Student: The target is a cyclophilin-like domain-containing protein from Cloacibacillus.

Target sequence: MRLIFAGREAIVELYDNAAAASLVKMLPLTLDFEDYGGKERIAYPPEKLSAEGMPDSYAPKAGEMTVYAPWGNIAIFYKDHHSSGGLVPVGRFVSGAEAITVMGEGVRVEEIR

Starting minibinder: DEIVEAIEEAIEELEERSRDLFFEYWQFKQSGDPSFTAETKREYKEEFAEIQEQIDELEELLQ

This is the structural model for those sequences.
């Protein structure tokens, strides 16, 4: 999966789970990200992402993409976060993670083929 | 151990409240409602900062 923003490109390797599959079904997307809590960037896709079969909680690492199950939003972490209920892992940045803190409006998200 | 569980529960409740509030903020911002102003956005941001400060204080107690 590719993210294009601010003249940059980031590559996310998706995990093999229902939440990641749910996101792929919606691609391509253009999403607006905003900082939340100084550890993550949040965007709300046009439909809630699936969180079927998710664990009760998850402790994200810097460079991980997750879904917050109650609202179905994407949460991308640039700092490690303690275990939190509702977070479901979706994938990890394999390149471009250093630019997560500049993700803002108009982030293009597309499947790599 | 009882104290640790109480602190962890308080953190989780605050995080849930914060994420619910952020969703409300986002919906209001996206609604196109003219009552959403720069002052409204600032008020939400202050509340998020207060909640995060409370979480940070509680997390410090768990060290």

All structures, and every verdict on whether a change helps binding, are computed rather than measured.

How does the first candidate, E15L/F22W/E59D, fare?

Tutor: The modelled interface deteriorates. On helix 1, L15 gains packing against target H81, while W22 meets the same partners as phenylalanine. On helix 2, the shorter D59 loses the hydrogen bond and packing with target H82, a possible but unisolated cause. The starting design remains the template.

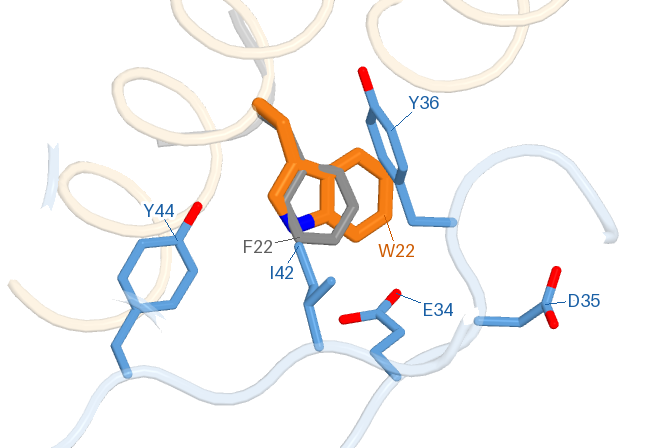
F22W beside target E34, Y36, I42 and Y44, with the old side chain gray, the new one orange and target residues blue. Only one of the repeated predictions is pictured each time, with dashes for its possible hydrogen bonds; some don't hold up in repeat predictions, and the text doesn't count them.

Student: What about F23M/Y25N?

Tutor: It is predicted to be deleterious. In the template, F23 rests against target Y44 and W71, and binder Y25 hydrogen-bonds to target E34. With both rings gone, the binder cannot be placed reliably.

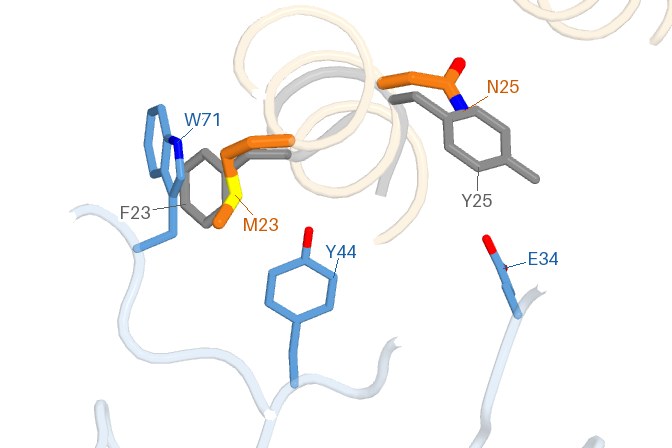
F23M/Y25N with target E34, Y44 and W71.

Student: And F23H alone?

Tutor: That is predicted to be neutral, so the template stays. Histidine keeps a flat ring against target Y44 and W71 and adds a hydrogen bond to Y44, perhaps offsetting its lower hydrophobicity.

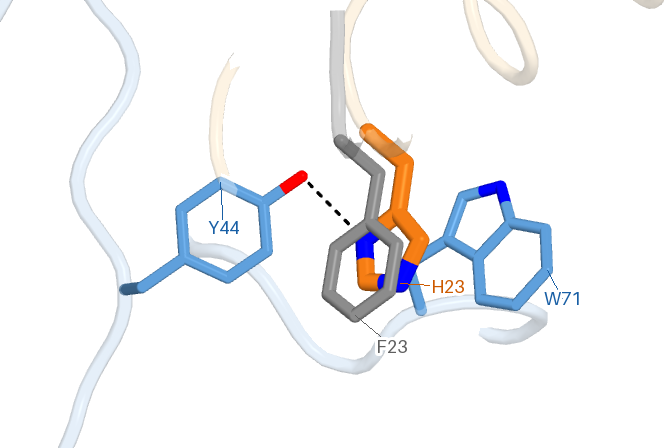
F23H beside target Y44 and W71.

Student: What does F22W/F23Q do?

Tutor: This candidate is inferior by the score, and its placement is uncertain. Binder F22 normally lies among target E34, Y36, I42 and Y44. Tryptophan may be too bulky there, but both candidates carrying it have other changes too.

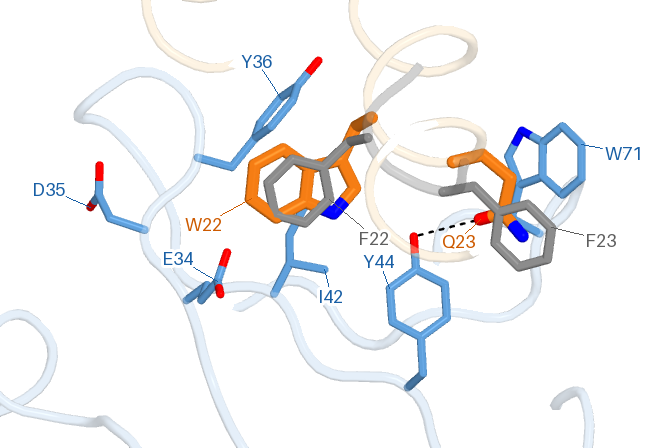
F22W/F23Q with target Y36, I42, Y44 and W71.

Student: How about E15D/F23D/Q52L?

Tutor: The modelled interface holds about level, and the template stays. Binder D15 hydrogen-bonds to target H82 and S84, binder D23 does so to target Y44, and L52 on helix 2 meets target G37. However, binder F22 loses its packing with target E34 and Y44, so gains and losses may cancel.

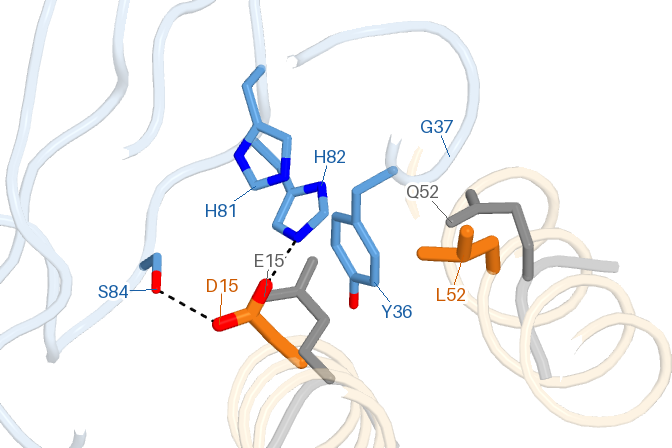
E15D and Q52L with target G37, H82 and S84.

Student: What happens with R19W?

Tutor: The modelled interface deteriorates. Tryptophan keeps the backbone hydrogen bond to target Y36 and packs more widely, reaching target I42, N73 and L87, but forfeits arginine's salt bridge to target E40. That charge pair appears to be worth more than the added packing.

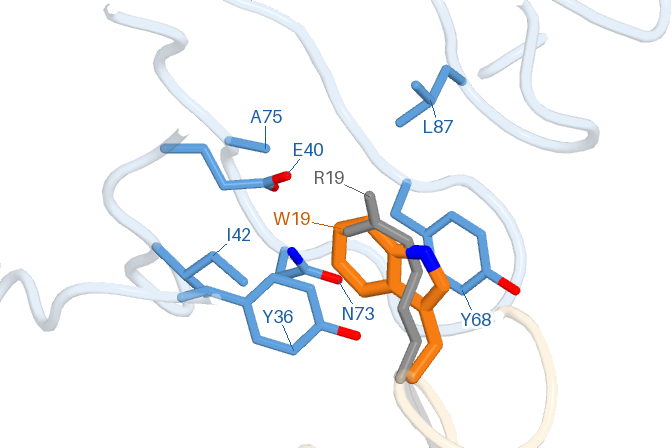
R19W among target Y36, E40, I42, Y68 and L87.

Student: And E12T?

Tutor: It is predicted to be neutral and is not kept. Binder E12 only grazes target G85, and the shorter threonine has no lasting contact, so there seems little to lose.

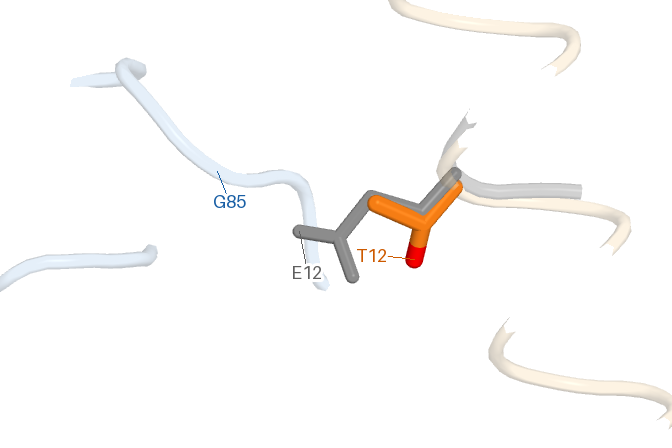
E12T near target G85.

Student: What comes of D20P/Y25F?

Tutor: The pair is predicted to be deleterious, with no dependable placement. It removes the groups that hydrogen-bond to target W71 and E34, and proline may also distort helix 1. Either change could be responsible.

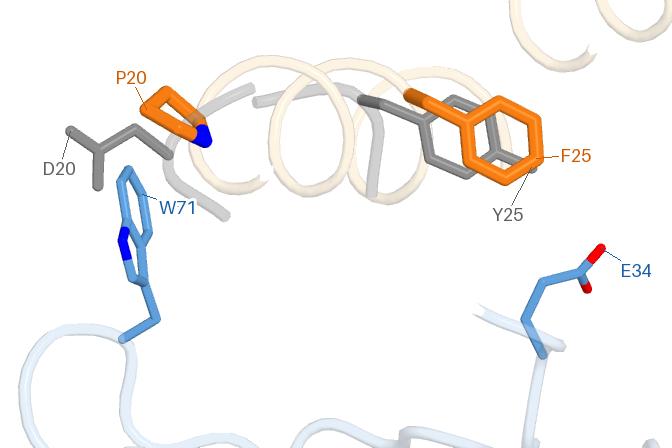
D20P/Y25F with target E34 and W71.

Student: How does E12Q/E15L/F23H compare?

Tutor: It is superior by the score and becomes the template. Q12's amide hydrogen-bonds to the target's loop backbone at S83 and G85. Binder L15 settles against target H81 and S84, and binder H23 bonds to target Y44. Binder E8 and R19 also gain hydrogen bonds to target H82 and H81, respectively. Since F23H alone is neutral, engaging this loop plausibly matters, though no single change can claim the gain.

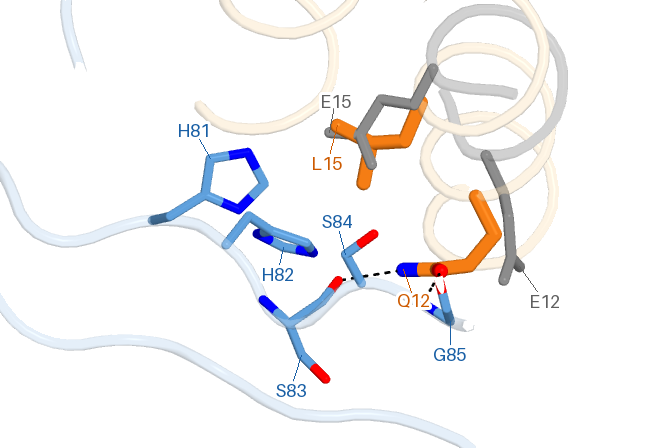
E12Q and E15L along the target loop from H81 to G85.

Student: What about E16A/D20N/Q27M?

Tutor: The modelled interface improves, and all three carry forward. Uncharged N20 keeps the hydrogen bond to target W71 and packs against it too. M27 lays a nonpolar side chain on target Y44, where glutamine has no steady contact. A16, like glutamate, only brushes target Y68, but alanine favors helices. Their separate contributions are unresolved.

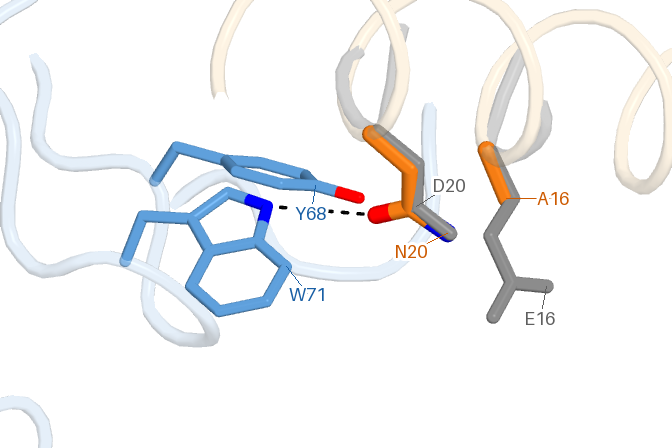
E16A and D20N with target Y68 and W71.

Student: And S18R/R19M/H23K?

Tutor: That is far inferior by the score, and no reliable complex emerges. Methionine cannot form the salt bridge to target E40, lysine lacks a ring to lay against target Y44 and W71, and arginine may crowd target Y36 where serine fits.

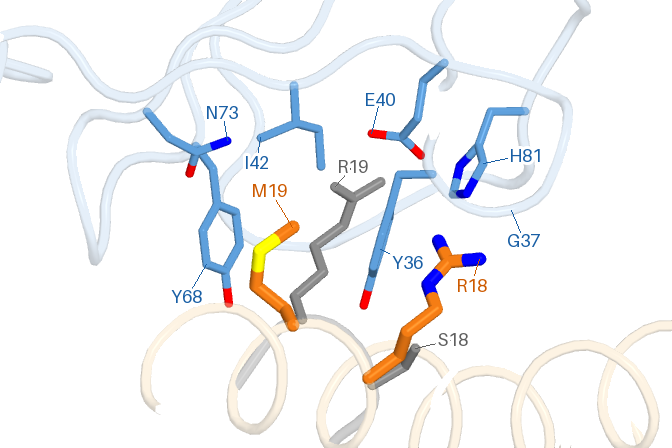
S18R and R19M with target Y36, E40, Y68 and H81.

Student: What does S18N do alone?

Tutor: It is predicted to be neutral, leaving the template as it is. Asparagine preserves the hydrogen bond to target Y36 and adds packing there, apparently too little to matter.

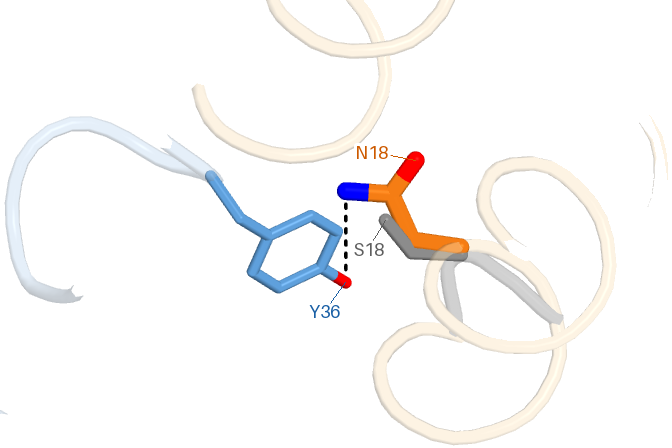
S18N beside target Y36.

Student: How about F48L?

Tutor: This change is predicted to be beneficial and joins the template. On helix 2, phenylalanine has no steady target contact, and leucine merely skims target Y36. The contacts do not explain the gain; a better fit between the binder's helices is one guess.

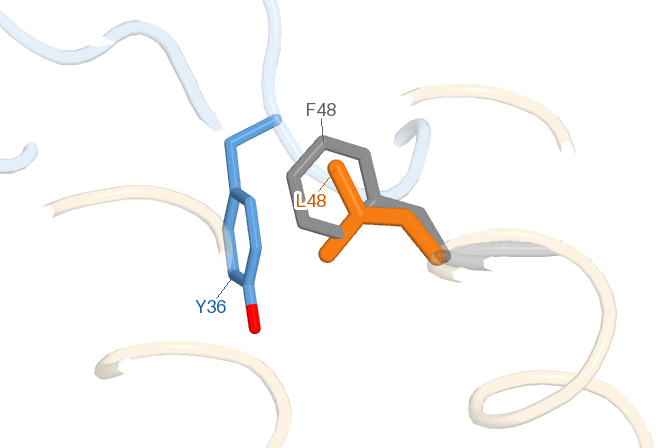
F48L near target Y36.

Student: What happens with S18R/R19D/H23K?

Tutor: The modelled interface deteriorates sharply, leaving the binder's position uncertain. Aspartate puts a negative charge where arginine pairs with target E40, so repulsion is plausible. But S18R and H23K also appear in the earlier steep decline and may share the blame.

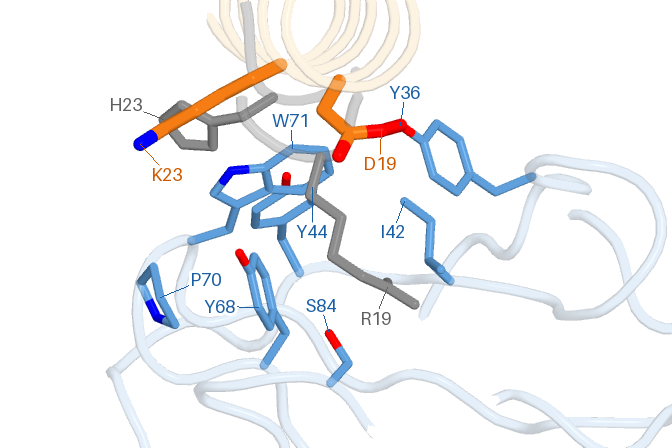
R19D and H23K with target Y36, Y44, Y68 and W71.

Student: And A16L/S18N?

Tutor: By the score it is superior, making it the template. L16 still only brushes target Y68, and binder N18 packs against target Y36 without serine's hydrogen bond. On helix 2, D56 and E59 gain salt bridges to target K39, and binder Q52 meets target G37, while binder Q12 and L15 lose loop contacts. Since S18N alone is neutral on an earlier template, L16 or the combination may shift how the binder sits.

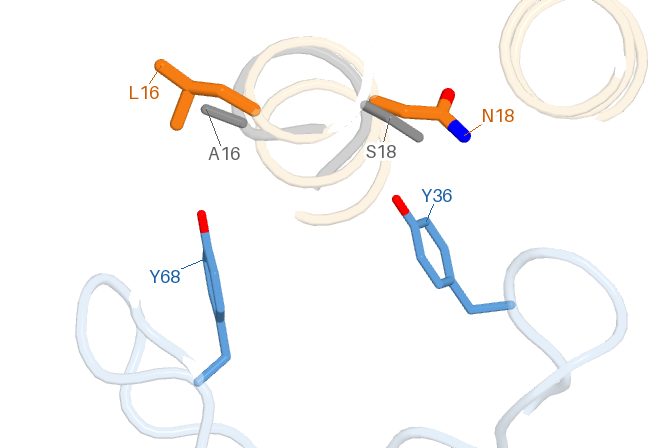
A16L/S18N with target Y36 and Y68.

Student: What about I11E/Q12K/R19E?

Tutor: It is predicted to be strongly deleterious, with no trustworthy placement. The template's I11 packs against target H82, its Q12 bonds to the backbone of target S83, and its R19 pairs with target E40. All three change charge, and E19 could repel that target glutamate, though its effect is not isolated.

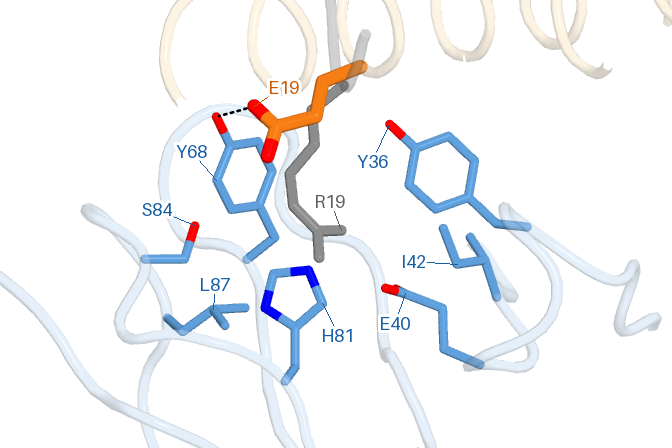
R19E among target Y36, E40, Y68, H81 and L87.

Student: Which design comes out best overall?

Tutor: The one carrying E12Q/E15L/E16L/S18N/D20N/F23H/Q27M/F48L. It is far superior to the start by the score, and its interface is confidently predicted.

Final sequence: DEIVEAIEEAIQELLLRNRNLFHEYWMFKQSGDPSFTAETKREYKEELAEIQEQIDELEELLQ

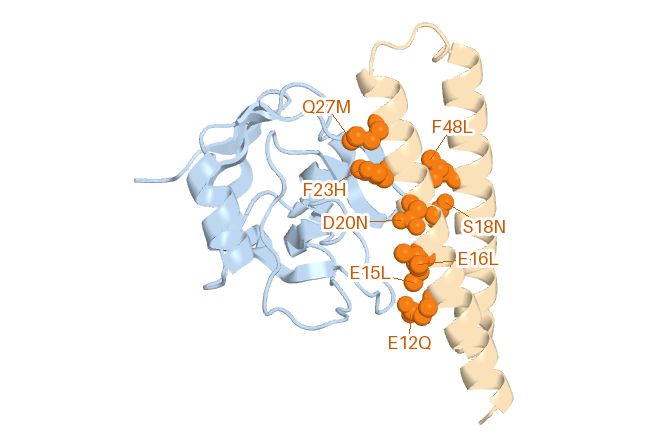
The final complex, with the target pale blue, the binder pale orange and side chains that differ from the start as orange spheres.

Student: So what does this target want from a binder?

Tutor: The predictions favor an interface carried by helix 1, with arginine at 19 pairing with target E40, bonding to target H81 and lying against target Y36, Y68 and L87. The target's aromatic surface suits rings and modest polar groups: binder N18 and F22 on target Y36, binder N20 on target W71, histidine or phenylalanine at 23 on target Y44 and W71, and binder W26 and M27 on target Y44.

Around that, binder Y25, K29 and K45 hold target E34, while binder E8, I11 and Q12 offer hydrogen bonds and packing to the target loop at H82 and S83. On helix 2, the predictions favor leucine at 48 and retain acids at 56 and 59 facing target K39.

They disfavor replacing binder R19, even for wider packing. Proline at 20, tryptophan at 22, loss of tyrosine at 25, and arginine at 18 with lysine at 23 also look risky, though that evidence comes only from combined changes.